Mutating a minibinder against a DUF1934 domain-containing protein

The target is a DUF1934 domain-containing protein from Erysipelotrichaceae.

Target sequence: MVCRNLEMNVPGSFLLSIMMAEMRVHVKFTQYDLLENRSSVIADGNGILSGSRLMYLEKENPSAKNEILFEEGRIVLKRMADVSSETELLEGKPGMAKVTSPYGEMYLETSLERFSCSEEVWEAVYRILSDGEPVVYQRLVWEISPSEDDLHAGKQNMD

Starting binder sequence: MRRRIRRKVRVKGLSENPEFREQAEELADLVIDALEEFLDEDEYIVEFVYDIFTRVILIFLIDESGERRKVGYLLANGTLKLSVELEGQ

Co-folded model of the target and the binder:
Amino acid sequence: MVCRNLEMNVPGSFLLSIMMAEMRVHVKFTQYDLLENRSSVIADGNGILSGSRLMYLEKENPSAKNEILFEEGRIVLKRMADVSSETELLEGKPGMAKVTSPYGEMYLETSLERFSCSEEVWEAVYRILSDGEPVVYQRLVWEISPSEDDLHAGKQNMD
Amino acid sequence: MRRRIRRKVRVKGLSENPEFREQAEELADLVIDALEEFLDEDEYIVEFVYDIFTRVILIFLIDESGERRKVGYLLANGTLKLSVELEGQ
């Protein structure tokens, strides 16, 4: 299964409206630390799915918004909070993570080990490197299900 | 007589883990001790801000006036980097 948008040559605002048809979903996002063999549920609630883009708030820190772009061969993990980050994972080559605060930016190399996606589950396994040394090894799993409103027509069919 | 700089700890993103909270208290003491010669106030807030995708912990000091500055970071492998920018006083 392929997780990406189809783009065509149309006016930008029209294209965005059509290709960004938003779906309300439930998202359970679990982070697995593969070095320490531990896991945490980071999000478990409402989200918005638009093509290959998934957006939701963190459970423990609701002011932190996650935006996940899950395209063929390229995954981008954005976190928008007091400290923001953008982590790019690339198939077959090194990527880059940028951590941003009001006081500057720092950069770390990323290494994508594997990924998969289906309508219900997105998965990425990757490392973060500092000076060539692995400092992070983790598996991210997003379980995505449609909202009740998207599954059924309304039940108020009185007439 | 010796005066110790007092510190309070603030953690964003990992506050529900009691084991991390204890580690954060110890890290805060290490941060204050390492930066003591550059600190001229009696109390600071040591703030740890966690990024889930990189597992970087950014470290800030907040002084008595509420001014916040970054003083370092901690990587997931335990690497601690501290820095202070020496302003023109």

All structures and binding effects here are computed estimates that experiments would have to confirm.

With D51G+R55K+N77G, predicted binding comes out far weaker than for the starting design. Originally, binder D51 in strand 2 hydrogen-bonds to target S85, R55 in strand 3 forms a salt bridge with target D33 and a hydrogen bond with Q138, and loop residue N77 rests on target V135. The variant has no reliable bound pose. Glycine removes the side chain and lysine offers fewer hydrogen bonds than arginine, but their effects cannot be separated.

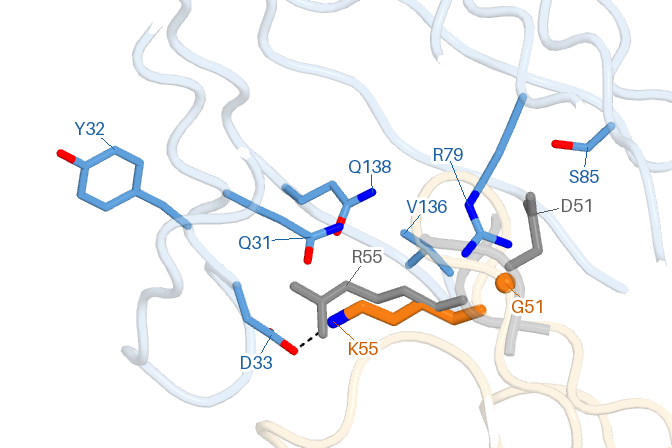
R55K and D51G near target D33, R79, S85 and Q138, with old side chains gray, new ones orange and target residues blue. These views use one predicted model apiece and draw its polar contacts as dashes; the text follows the consensus of the predictions, so the two can differ.

K70Y is next, and the resulting binder is predicted to be about as tight as the starting design. Lysine and tyrosine at this strand 4 position both lie against target Y103, so the ring gains no new partner. K70 stays.

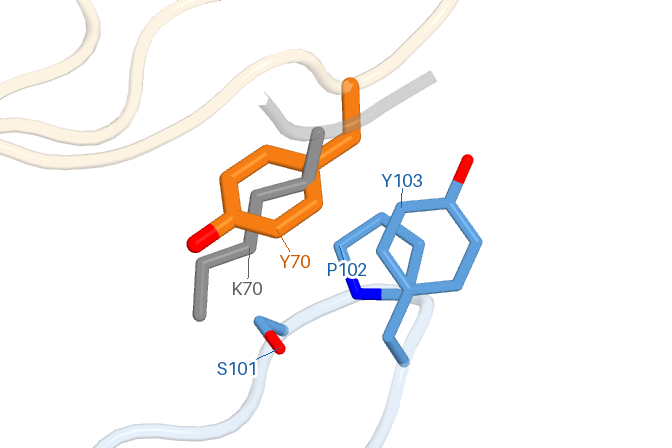
K70Y beside target S101, P102 and Y103.

Evaluated I52E. This variant is predicted to bind far more weakly than the starting design. The binder's loop isoleucine packs against target R79, and its backbone hydrogen-bonds to Q31 and Q138. Glutamate still touches R79 and hydrogen-bonds to Q31, but both backbone bonds go, as does the salt bridge from binder R68 to target D82. A new salt bridge between binder D51 and target R79 does not compensate. A negative charge may sit poorly here, partly enclosed and near target E58.

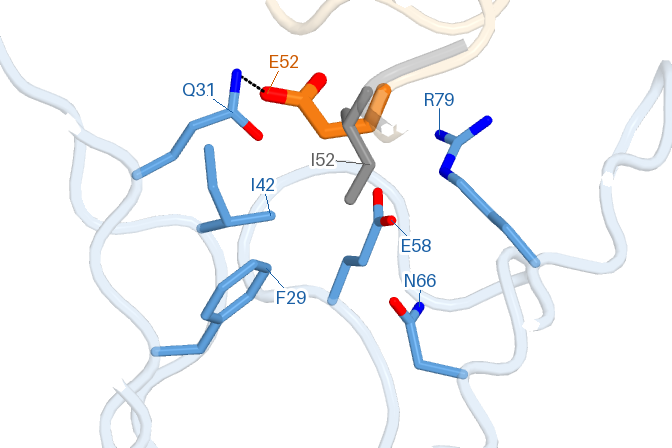
I52E among target Q31, I42, E58 and R79.

It would seem from the prediction that V49A+F53L+L58M leaves affinity higher than at the start. Binder A49 in strand 2 keeps valine's contact with target V83. In the loop, F53 reaches deep among target F29, N66, I68, L77, R79 and L140, whereas leucine packs only against F29 and R79 and retains the backbone bond to Q138. In strand 3, methionine extends binder position 58 from target V83 to V99, T100, E105 and M106, and binder D51 now pairs with target R79. The flexible methionine may fit this surface better, though no mutation is isolated. All three carry forward as the best design so far.

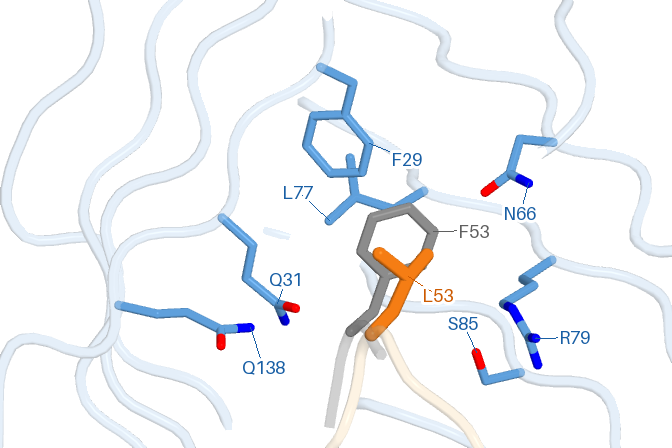
F53L among target F29, N66, L77, R79 and Q138.

My guess from the prediction is that Y73F leaves binding essentially unchanged from the best design so far. Either ring at this strand 4 position leans on target M106, suggesting that the hydroxyl contributes little. Y73 stays.

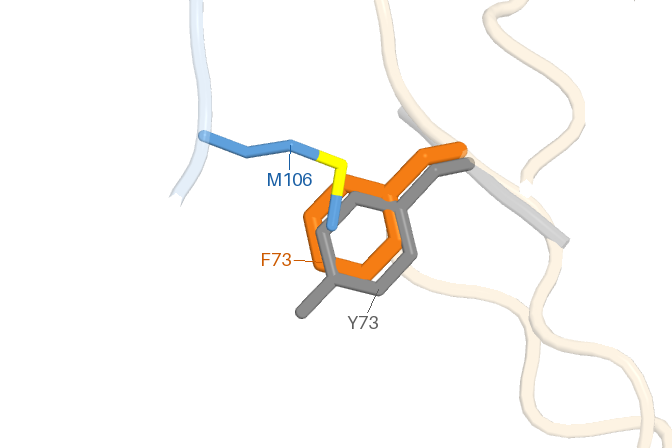
Y73F beside target M106.

Benchmarked against the best design so far, the L75D+L86P variant ranks far lower for predicted binding. Binder position 75 in strand 4 touches target V135 before and after, but now presents a charge to a hydrophobic side chain. Binder V56 also loses target V99 and M106. Loop position 86 has no consistent target contact either way, although proline could disturb the binder's own backbone. The cost of shielding aspartate from water is a plausible, unproven cause.

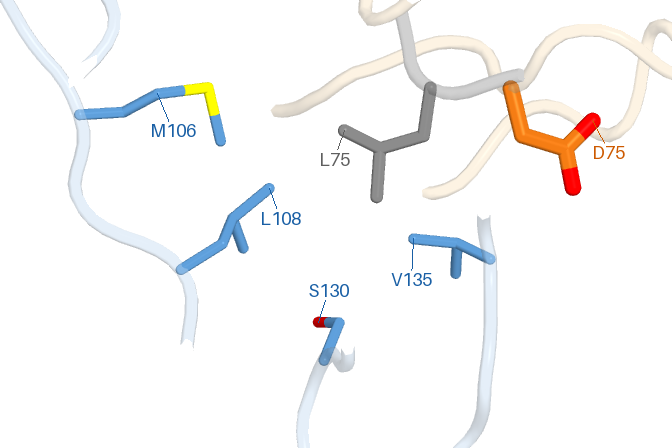
L75D near target M106, L108, S130 and V135.

With K12R+L75E+K81Q, predicted binding comes out far weaker than for the best design so far. In that design, binder K12 in strand 1 touches target D82, L75 touches target V135, and K81 in strand 5 forms a salt bridge with target D131. The variant cannot be placed on the target with confidence. An acid at binder position 75 is again a suspect, though again it has company.

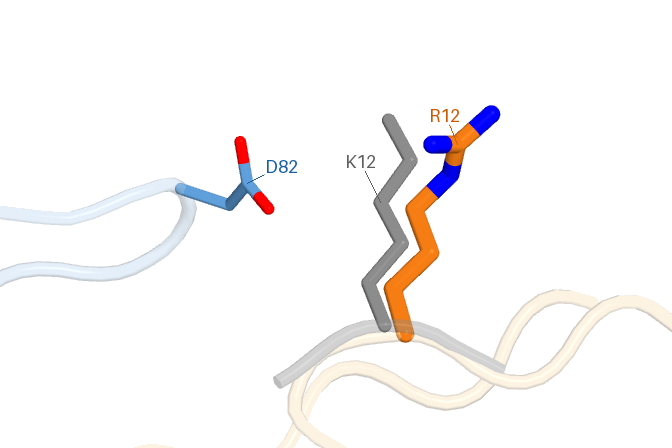
K12R beside target D82, with the variant laid onto the earlier design's pose.

The next variant, I52Q+R68K, is predicted to be a tighter binder than the best design so far. Binder Q52 preserves isoleucine's packing against target I42 and R79 and its backbone bond to Q31, and adds a side-chain hydrogen bond to Q31. In strand 4, K68 stays against target Y103 but gives up arginine's hydrogen bond. The contrast with I52E suggests that a neutral amide suits this site better than an acid, although the backgrounds differ and R68K may contribute. Both mutations are kept.

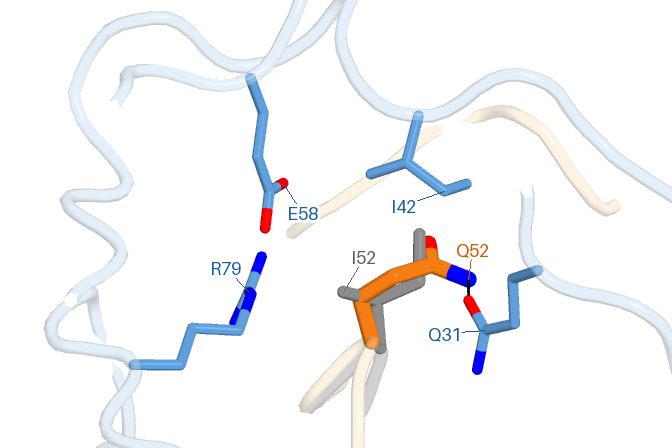
I52Q among target Q31, I42, E58 and R79.

Evaluated D51Y. This variant is predicted to bind far more weakly than the best design so far. The binder's aspartate makes a salt bridge with target R79 and a hydrogen bond with S85, and with tyrosine no dependable pose emerges. As a lone mutation, this is good evidence that the site favors the small acid, whether for its charge, its size or both.

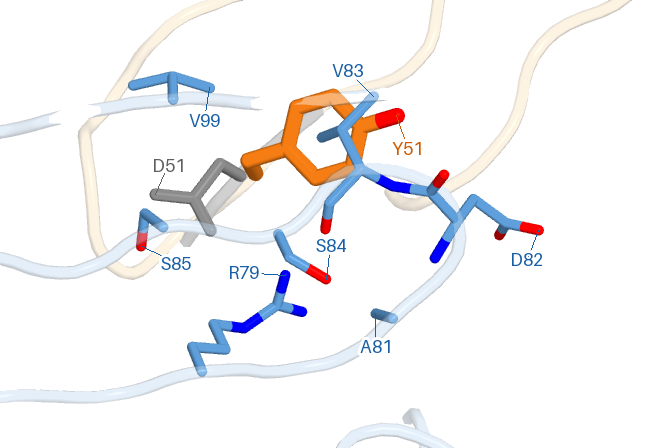
D51Y near target R79, V83 and S85, with the variant laid onto the earlier design's pose.

It would seem that L53E+F60Y leaves predicted affinity far below that of the best design so far. Binder E53 trades leucine's contacts with target F29 and R79 for packing against L77 and hydrogen bonds to T87 and Y126. In strand 3, Y60 keeps target Y103 and hydrogen-bonds to S101, but loses V83. The new bonds probably fail to repay burying a charge in a largely hydrophobic pocket, though F60Y may share the cost.

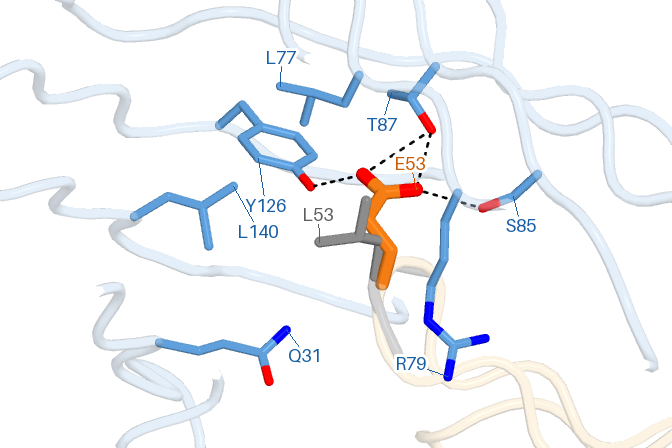
L53E among target L77, R79, T87 and Y126.

My guess from the prediction is that K81E leaves binding about level with the best design so far. The binder's salt bridge to target D131 disappears, and glutamate finds no lasting partner. That bridge seems dispensable, which also makes K81Q an unlikely cause of the earlier drop. K81 stays.

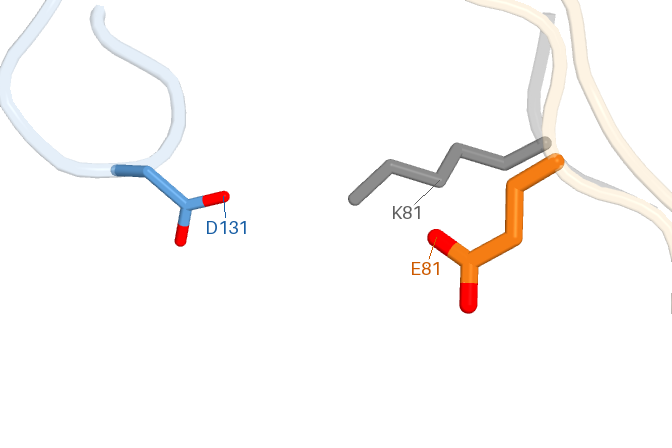
K81E near target D131.

Benchmarked against the best design so far, the K70Y variant ranks higher for predicted binding. Tyrosine lies against target Y103 and G104, as lysine does in this background. Elsewhere, binder L75 gains target L108 while binder M58 loses target M106. A broad ring may cover Y103 and G104 better, but the contacts do not clearly explain why this mutation helps now and was neutral in the starting design. It carries forward.

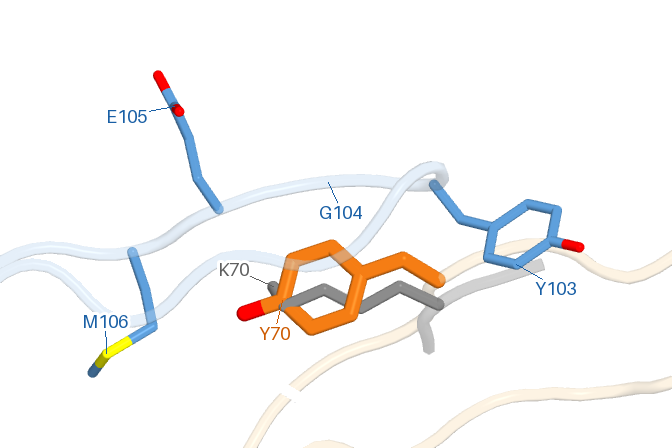
K70Y beside target Y103, G104, E105 and M106.

With Q52S+Y73L+A76I, predicted binding comes out far weaker than for the best design so far. Binder S52 hydrogen-bonds to target R79, but loses the side-chain bond to Q31 and the packing against I42 and R79. Binder L73 only grazes target M106, which also loses contact with binder V56. Loop residue I76, like alanine, merely brushes target V135 and V136. Thinner packing at two sites could together account for the drop.

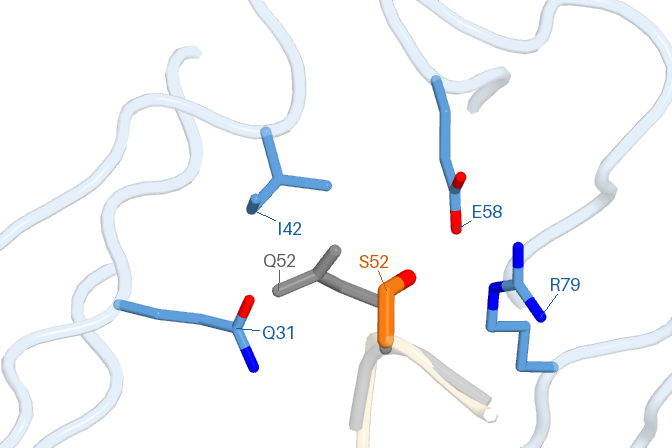
Q52S among target Q31, I42, E58 and R79.

T54F+A76M comes next, and the resulting binder is predicted to be looser than the best design so far. Binder T54, in the loop, touches target V99 and I128, and phenylalanine extends this to A97, K98, M106 and L108. Meanwhile M76 makes no persistent contact, binder A49 leaves target V83, and binder Q52 leaves target R79. The larger ring may push its neighbors out of place despite its own wider reach, though A76M cannot be excluded.

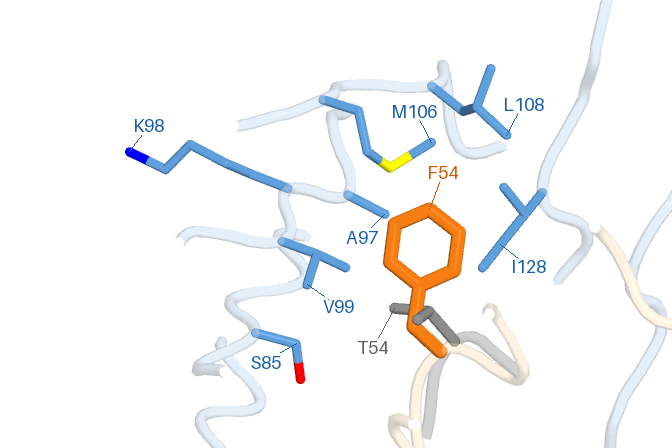
T54F among target A97, V99, M106, L108 and I128.

Evaluated A76E. This variant is predicted to bind about as strongly as the best design so far. The binder's alanine makes only glancing contact with target V135 and V136, and glutamate comes near the like-charged target D33. Any repulsion appears minor, perhaps because the position lies at the rim. A76 stays.

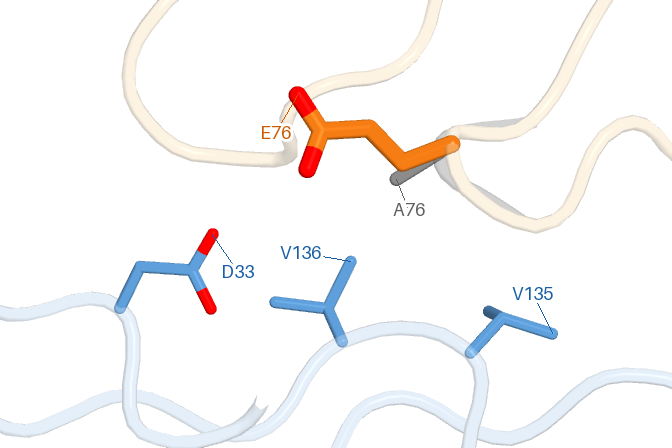
A76E near target D33, V135 and V136.

It would seem that Y73F+N77A leaves predicted affinity lower than for the best design so far. Binder F73 still meets target M106 and A77 still meets target V135, but binder A49 loses target V83 and L75 loses target L108. Y73F alone was neutral in an earlier background, so suspicion falls on N77A, whose asparagine may help shape the loop. This remains an inference.

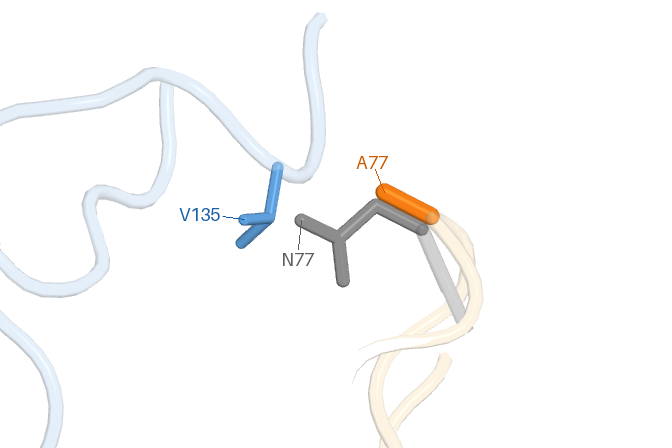
N77A beside target V135.

My guess from the prediction is that Q52R+L53R+L75F greatly weakens binding relative to the best design so far. Binder R52 forms a salt bridge with target E58 but loses the side-chain bond to Q31. Binder R53 packs against target F29, L77 and R79 and hydrogen-bonds to N66. Binder F75 adds target V135 and V136 to L108, while binder N77 loses V135. Crowding positive charges near target R79 is a plausible cost, although the three mutations are not separated.

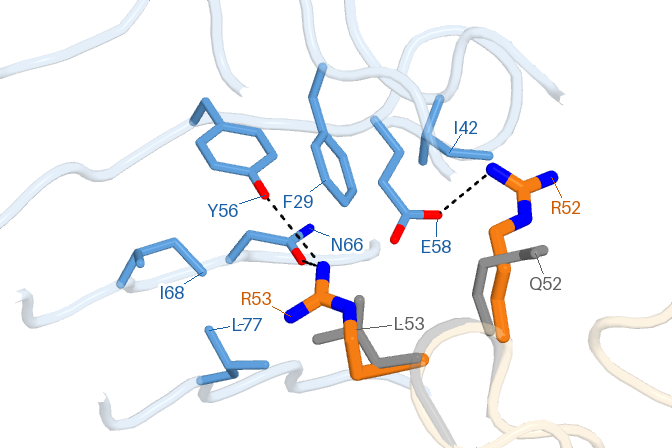
L53R and Q52R among target F29, I42, E58, N66 and L77.

The best design overall carries V49A+I52Q+F53L+L58M+R68K+K70Y. It is predicted to bind far better than the starting design, with a confidently modelled interface.

Final binder sequence: MRRRIRRKVRVKGLSENPEFREQAEELADLVIDALEEFLDEDEYIVEFAYDQLTRVIMIFLIDESGEKRYVGYLLANGTLKLSVELEGQ

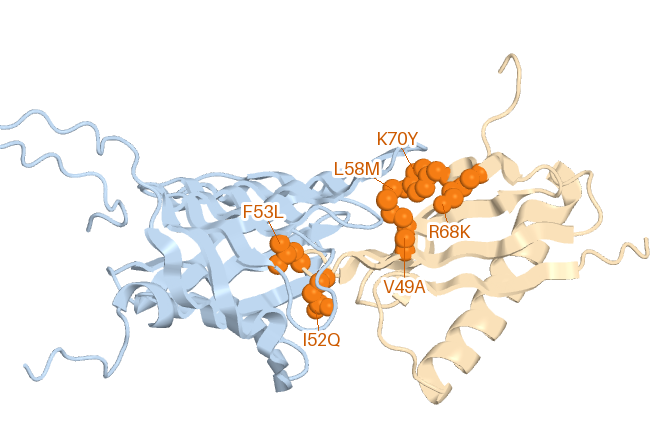
The final complex, with the target pale blue, the binder pale orange and side chains that differ from the start as orange spheres.

For this target, the predictions favor an interface centered on binder positions 51 to 55. They favor aspartate at 51 for target R79 and S85, neutral glutamine at 52 for Q31 and I42, and hydrophobic leucine at 53 for F29. The best design also keeps a small threonine at 54 against target V99 and I128, and arginine at 55 paired with target D33.

Around this center, the favored side chains are mostly nonpolar or aromatic. Binder A49, V56, M58 and F60 cover target V83, V99 and M106, while binder F60, K68 and Y70 gather around target Y103. An aromatic ring at binder position 73 meets target M106, leucine at 75 meets L108, and asparagine at 77 meets V135. Binder positions 76 and 81 each tolerate glutamate.

The predictions argue most directly against tyrosine at binder position 51 and glutamate at 52. With less certainty, because the mutations came in groups, they disfavor either charge at 53, acids at 75, serine or arginine at 52, a bulky ring at 54 and trimming the asparagine at 77. Extra contacts alone do not reliably improve predicted binding, particularly when they bring a charge into the pocket or come at the expense of neighboring contacts.